The starting design was a 117-residue nanobody directed against phosphoribosyl-AMP cyclohydrolase, and it could not be placed on that enzyme with any confidence. Every structure and outcome described here was computed, and none was measured.

Target sequence: MSTDLFPQAHSKHDLERGFALAPRFNADGLVVAVAQHADTGEILMLAWMNAEALKLTVETQIAHYFSRSRNELWKKGDTSGQLQDVVELRVDCDQDAVLLKVRPRGDGGACHVGFRSCFYRVLENGVLVEREAPLHDHA

Starting nanobody: QLQLVESGGGLVQAGGSMRLSCAASGFISYLVMGWHRQAPGKQRELVAKIGELWTIYDDSVKGRFTISRDNTKNTVYLQMNSLKVEDTAVYYCAARDARTLTPFAYWGQGTQVTVSS

Modelled complex:
């Protein structure tokens, strides 16, 4: 099972203050992953990881996610050349989310729509507006 | 202390092949092993790395180079085919703990690979 790849915390104290990486996967076997640019601090994307994705991310130092829509492991940027090199990994206090500080390769894009960040629309006057030009044209 | 010793380097003509070996002084089964190279005046760069169930290559060598490991012999290999002049560099074997995000911590002394036209 995916939980066999990491230890489990035996107390709230161990979970929040202990030294073990003991992720609390949800009922679907997932934790939230936020990718942040290591140099600029920009939040690039939010995705999900299962245990395999997290293990591979640590081992390869390249971000791996789990695609809920395709129900499969997803190595970010493998075909596009926009791999995300992981510089630092943090967990939140109860270890059900991770923060990946990454350096994107290629054009620096993190979003399949063509933007540097997946958070490219701002709510203004009740509507969503784009605040930056895409890195690539969409067809 | 883990020690790494490279061998197999030398002079080869463009288009040729060469196999590098890296002998480790201890068990490597729980390590990420890698080959890096450094050309004169350039920064050292990753060529390939290998974990228990995965391999990763720099784009410049994909399809031409193959990293492999024999854990029973504590040895890592780099098979280099279709060599180009730009592959000329000192090649270093390196290792790190697979469970950490630390940089490669153990390094060999390097072996020279020279590709002539």
């Amino acid at each position: 099972m995916s939980t066999d790849l990491f230890p489990q915390a035996h107390s709230k104290h161990d979970l929040e203050r202990g030294f073990a990486l003991a992720p609390r996967f949800n009922a679907d076997g997932l934790v939230v992953a936020v990718a942040q640019h290591a140099d600029t601090g920009e939040i690039l994307m939010l995705a999900w990881m299962n245990a395999e994705a997290l293990k591979l991310t640590v081992e390869t130092q390249i971000a791996h996610y789990f695609s809920r829509s395709r129900n499969e492991l997803w190595k970010k940027g493998d075909t596009s050349g926009q791999l995300q090199d992981v510089v630092e990994l943090r967990v939140d206090c109860d270890q059900d989310a991770v923060l990946l500080k990454v350096r994107p390769r290629g054009d620096g894009g993190a979003c399949h729509v063509g933007f540097r960040s997946c958070f490219y629309r701002v709510l203004e006057n009740g509507v969503l507006v784009e605040r930056e030009a895409p890195l690539h044209d969409h067809a | 202390q883990l020690q790494l010793v490279e061998s197999g380097g030398g002079l080869v003509q463009a288009g040729g092949s060469m196999r590098l070996s890296c002998a480790a002084s201890g068990f490597i089964s729980y390590l990420v092993m890698g080959w890096h190279r450094q050309a004169p005046g350039k920064q050292r760069e990753l060529v390939a790395k290998i974990g228990e169930l995965w391999t990763i290559y720099d784009d410049s060598v994909k399809g031409r180079f193959t990293i492999s490991r024999d854990n029973t012999k504590n040895t890592v290999y780099l098979q280099m085919n279709s060599l180009k002049v730009e592959d000329t560099a000192v090649y270093y074997c390196a290792a790190r703990d697979a469970r950490t995000l630390t940089p490669f911590a153990y390094w060999g002394q390097g072996t020279q690979v020279t590709v002539s036209s």

Residues are numbered sequentially along each chain, not by an antibody scheme. All substitutions were in the nanobody, and each mutant was built from and compared with the baseline, the best design up to that point.

## Mutant 1: I56F

I56F, in CDR2, was predicted to bind more weakly than the starting design, which remained the baseline. An aromatic ring replaced a branched aliphatic side chain, but neither version had a reliable pose, so no contact could explain the difference.

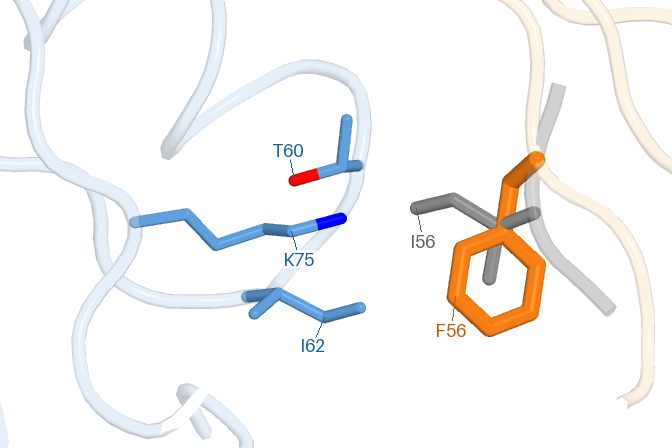
I56F is shown with target T60, I62 and K75, with the old side chain gray, the new one orange and target residues blue, as in all close-ups. The close-ups each come from a single predicted structure, whose polar contacts are dashed; a bond that most other predictions lack is treated as absent in the text.

## Mutant 2: A98S and L101I

Together, the CDR3 substitutions A98S and L101I were predicted to stabilize the complex greatly. The nanobody now took a defined position against the target's K55–T60 helix, the following loop and a nearby strand. I101 packed against target V58, Q61, V86 and V87, while S98 only grazed target V58 and E59.

A patch of three valines plausibly suited the branched, nonpolar isoleucine, although the gain could not be assigned to either substitution alone. Both were carried forward in the new baseline.

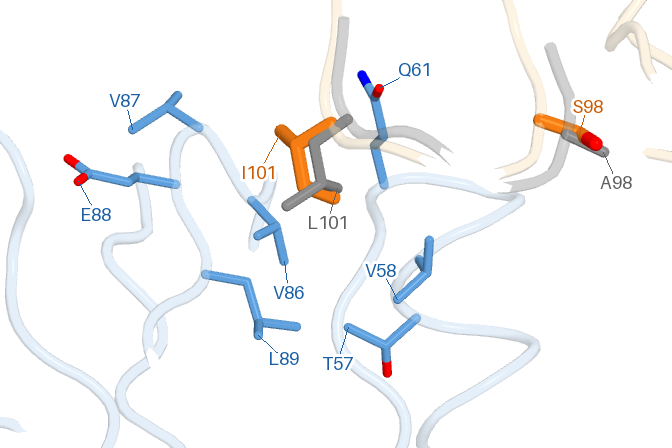
L101I and A98S are shown with target residues including V58, Q61, V86 and V87.

## Mutant 3: T100S and I101L

The predicted effect of pairing T100S with I101L in CDR3 was negative. Serine at 100 brushed target V58 and Q61 as threonine had. Leucine at 101 still lay against target V58, Q61 and V86, but exchanged V87 for E88 and L89 and made a backbone hydrogen bond to Q61.

Meanwhile, binder R96 lost its hydrogen bonds to target Q61 and the T60 backbone. A shift in how CDR3 sat may have cost more there than the new contacts repaid.

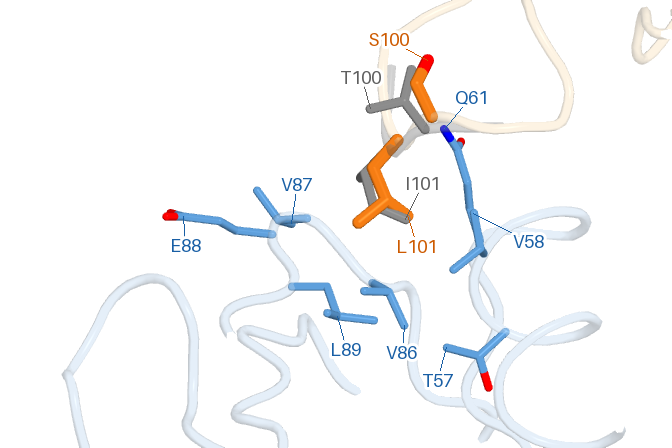
I101L and T100S appear with target T57, V58, Q61 and V86 through L89.

## Mutant 4: R96Q

With R96Q in CDR3, the nanobody was expected to be a far weaker binder. Arginine had hydrogen-bonded to the backbone of target E59 and T60, and had both bonded to and rested against Q61. The mutant had no dependable pose.

The end of a helix exposes carbonyl oxygens, which suit arginine's positive charge and multiple hydrogen-bond donors. Glutamine, shorter and neutral, probably could not sustain that network.

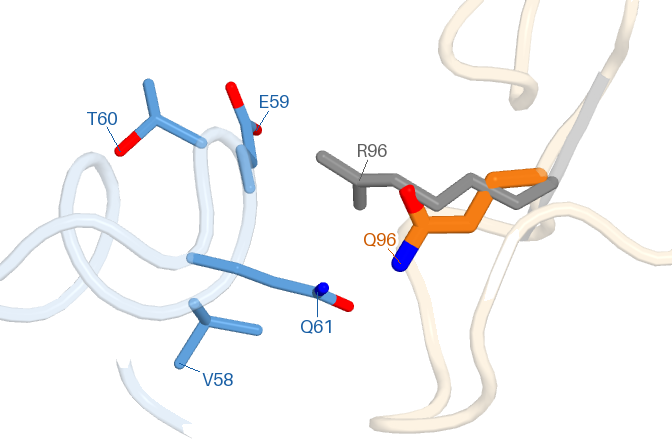
R96Q is laid onto the baseline pose beside target V58, E59, T60 and Q61.

## Mutant 5: I56V and R96G

Combining I56V in CDR2 with R96G in CDR3 was predicted to destabilize the complex severely. Binder I56 had packed against target T60, which R96 also engaged, and the mutant's placement became uncertain. Valine shortened one side chain by a carbon, while glycine removed the other altogether. Given mutant 4, losing the arginine was a likely cause, and the effect of I56V stayed unknown.

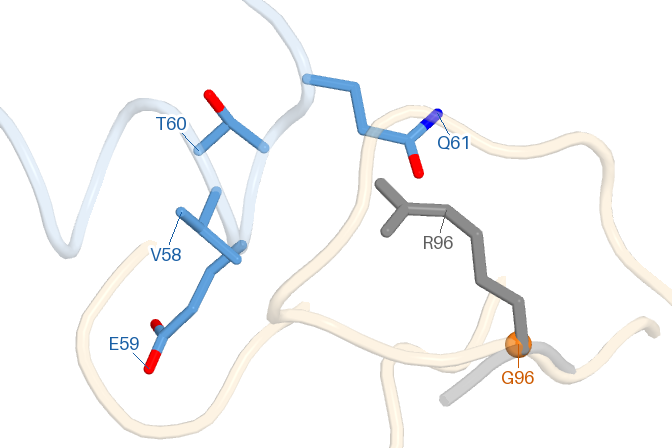
R96G is overlaid on the baseline pose with target V58 through Q61.

## Mutant 6: S98Y

The CDR3 substitution S98Y had a strongly negative predicted effect. Serine had made only glancing contact with target V58 and E59, yet with tyrosine no convincing binding mode remained. Light contact need not mean spare room, and the large ring may have crowded the target helix or disturbed its own loop.

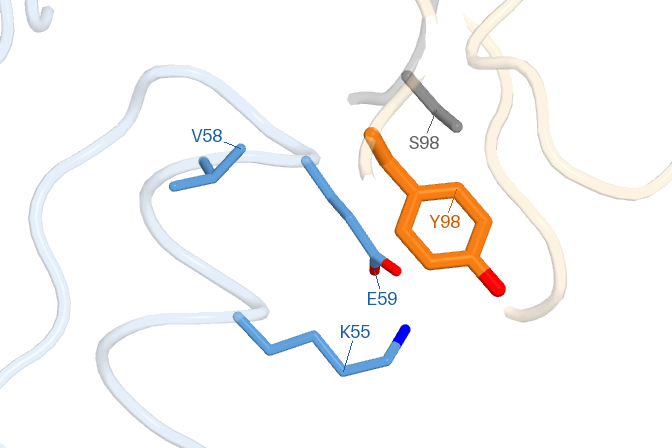
S98Y is shown with target K55, V58 and E59.

## Mutant 7: W54Y and R96Q

A mutant carrying W54Y in CDR2 and R96Q in CDR3 was predicted to bind far more weakly. In the baseline, W54 had lain against target L56, E59 and T60 and hydrogen-bonded to E59, a double role suited to an indole's broad face and NH group. The mutant could not be placed reliably. Because R96Q alone had already done comparable harm, this said little about tyrosine at 54.

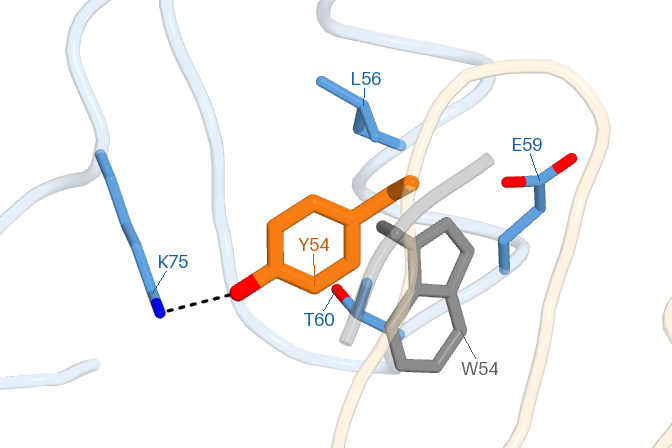
W54Y appears with target L56, E59, T60 and K75.

## Mutant 8: R96S

R96S was predicted to destabilize the complex by a large margin. The pose became uncertain, presumably because serine's short hydroxyl side chain could not span target E59, T60 and Q61 as arginine had. As with glutamine, polarity alone did not seem to be enough.

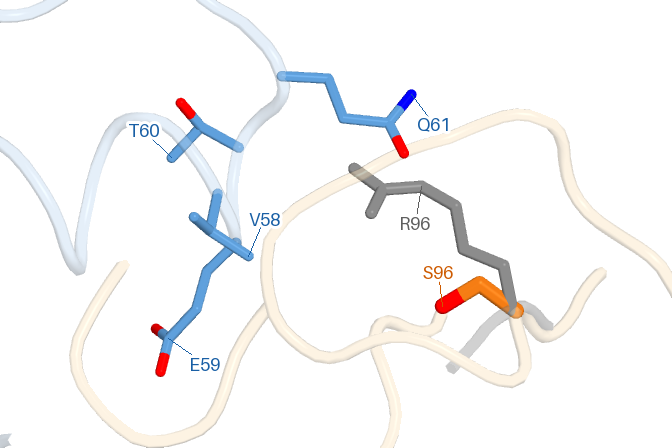
R96S is superimposed on the baseline pose near target V58 through Q61.

## Mutant 9: T100F

T100F, in CDR3, was expected to give a much weaker binder. Phenylalanine skimmed target V58 and Q61 just as threonine had, so the contacts did not explain the loss. One possibility was that the ring strained the loop while finding no additional surface to cover.

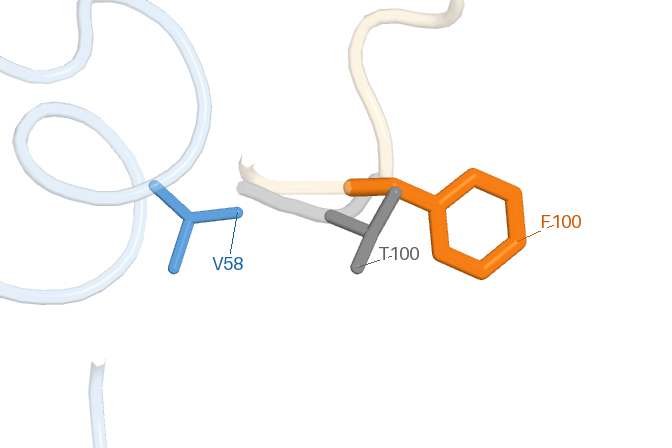
T100F is shown with target V58.

## Mutant 10: W54L and R99Y

For W54L in CDR2 together with R99Y in CDR3, the predicted effect was strongly negative. R99 had been only marginally in contact with target V58, whereas W54 had covered part of the helix. The mutant had no well-defined pose. Leucine offers less surface than tryptophan and no side-chain donor for target E59, which made W54L the likelier cause, though neither substitution was tested alone.

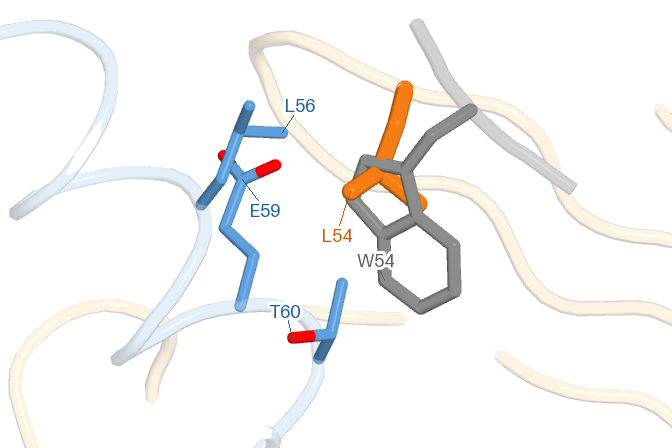
W54L appears with target L56, E59 and T60.

## Mutant 11: T102H

The CDR3 mutant T102H was predicted to bind much more weakly. T102 had made a backbone hydrogen bond to target Q61, and with histidine the nanobody's placement was no longer clear. Histidine has the same backbone groups, so that contact offered no direct explanation. Its rigid, polar ring may have fitted poorly within the loop.

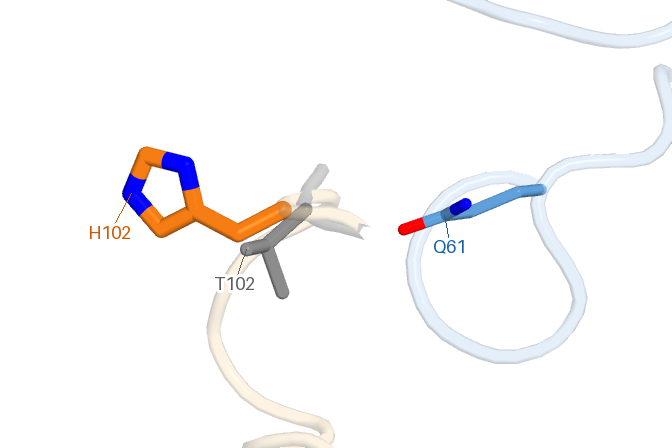
T102H is laid onto the baseline pose beside target Q61.

## Mutant 12: S98T and I101V

S98T and I101V, both in CDR3, were predicted to destabilize the complex greatly. Threonine added a methyl group near target V58 and E59, valine removed one from the side chain that met target V58, Q61, V86 and V87, and no trustworthy pose remained. Poorer filling of the valine patch was a reasonable inference, but the two effects could not be separated.

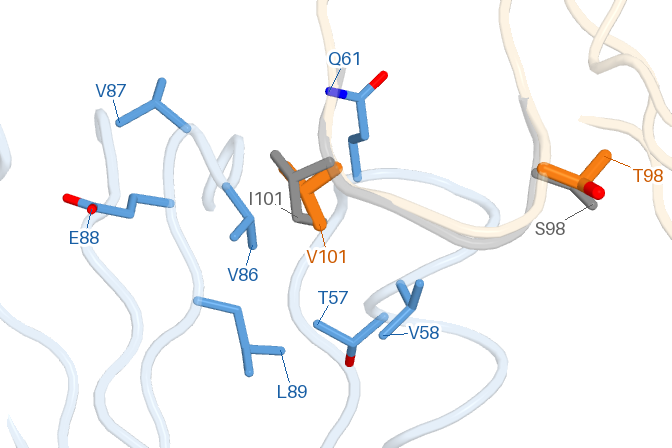
I101V and S98T are shown with target residues including V58, Q61, V86 and V87.

## Mutant 13: L53D

With L53D in CDR2, the nanobody was predicted to bind more tightly. Leucine had made no consistent contact with the target, whereas aspartate formed a salt bridge with target K55. It also came close to the like charge of target E59, but the attraction apparently outweighed that repulsion. L53D joined A98S and L101I in the new baseline.

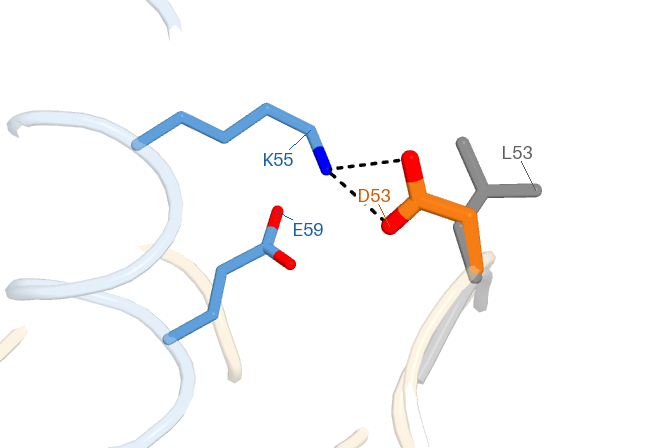
L53D appears with target K55 and E59.

## Mutant 14: T102M

The predicted effect of T102M was roughly neutral, and threonine was retained. Methionine preserved the backbone hydrogen bond to target Q61 and added no contact. Its tolerance suggested that histidine's difficulty had lain in shape or polarity more than in size.

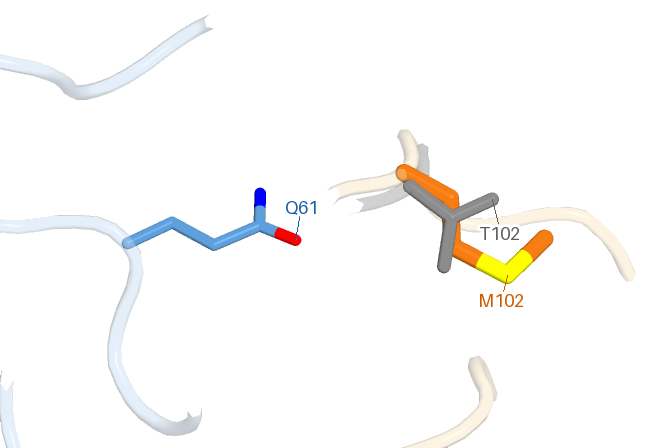
T102M is shown with target Q61.

## Mutant 15: T100F and I101Y

The CDR3 pair T100F and I101Y was expected to make a far weaker binder. Two aromatic rings replaced the light contact of T100 and the close packing of I101 around target V58 and Q61, and the pose was left unresolved. T100F had been very costly in the previous baseline, so any further penalty from tyrosine on the valine patch could not be judged.

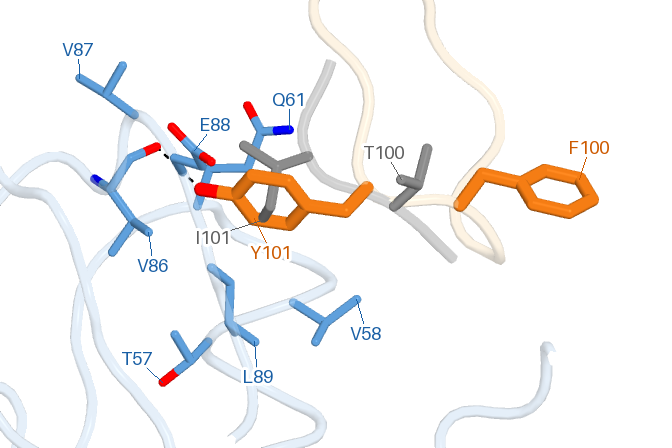
I101Y and T100F appear with target T57, V58, Q61 and V86 through L89.

## Mutant 16: E52G

E52G, in CDR2, was predicted to destabilize the complex severely. Binder E52 had sat near the like charge of target E59, so its removal might have relieved repulsion, yet the mutant had no secure pose. The contacts did not account for this. Glycine may have loosened the loop that presented D53 and W54.

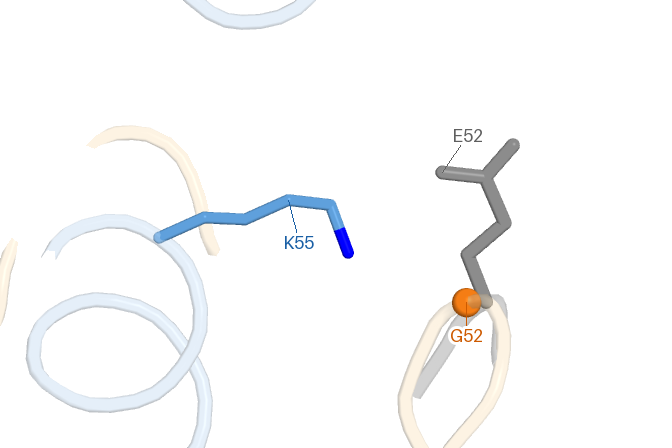
E52G is overlaid on the baseline pose with target K55.

## Mutant 17: S98V

The S98V mutant was predicted to bind about as tightly as the baseline, and serine was kept. Valine packed against target E59, where serine had only brushed V58 and E59, and binder E52 no longer lay close to that glutamate. These changes brought no net benefit. Since valine resembles threonine in shape, its tolerance pointed toward I101V as the problem in mutant 12, without proving it.

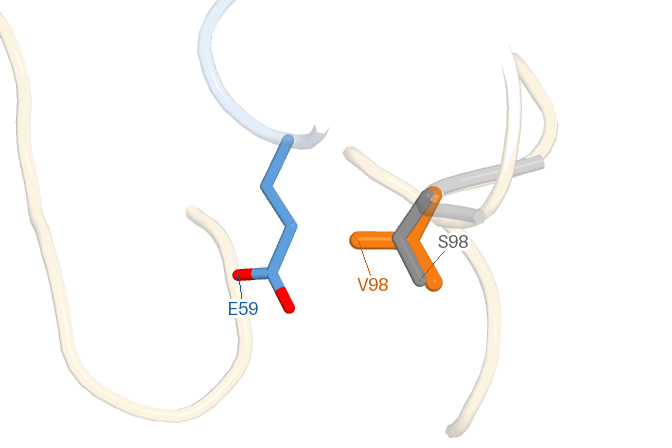
S98V is shown with target E59.

## The final design and what the predictions favored

The best design was mutant 13, which carried L53D, A98S and L101I. It was predicted to bind far more tightly than the start, with moderate confidence in the modelled interface.

Final nanobody: QLQLVESGGGLVQAGGSMRLSCAASGFISYLVMGWHRQAPGKQRELVAKIGEDWTIYDDSVKGRFTISRDNTKNTVYLQMNSLKVEDTAVYYCAARDSRTITPFAYWGQGTQVTVSS

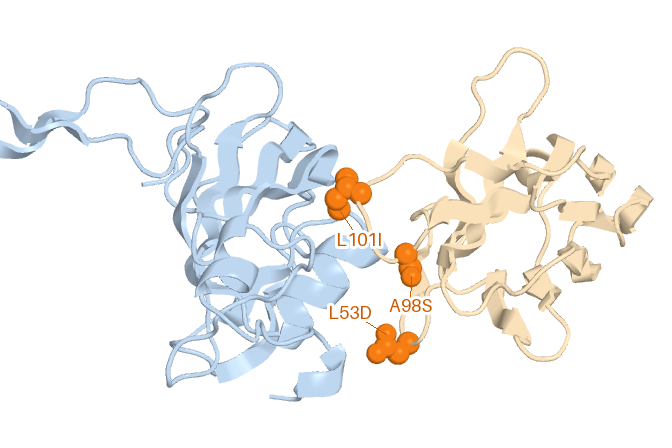
The whole final complex is shown with the target pale blue, the binder pale orange and the side chains that differ from the start as orange spheres.

The predictions favored a binder that held the target's K55–Q61 segment with both CDR2 and CDR3. In CDR3, this meant arginine at 96 to hydrogen-bond with the end of the helix and Q61, and isoleucine at 101 against target V58, V86 and V87, although position 101 was only ever varied alongside another. Position 102 bonded through its backbone and accepted threonine or methionine, while 98 accepted a small side chain, serine or valine.

In CDR2, the favored design paired aspartate at 53 with target K55 and laid tryptophan at 54 across the helix. Binder I56 packed against target T60, and binder K49, which was never varied, hydrogen-bonded to that residue's backbone.

The predictions disfavored shorter, neutral replacements for R96, glycine at 52, and the aromatic rings tried at 98, 100 and 102. The side chains at those last three positions made little contact with the target, yet a single ring at any of them brought a large loss in predicted binding.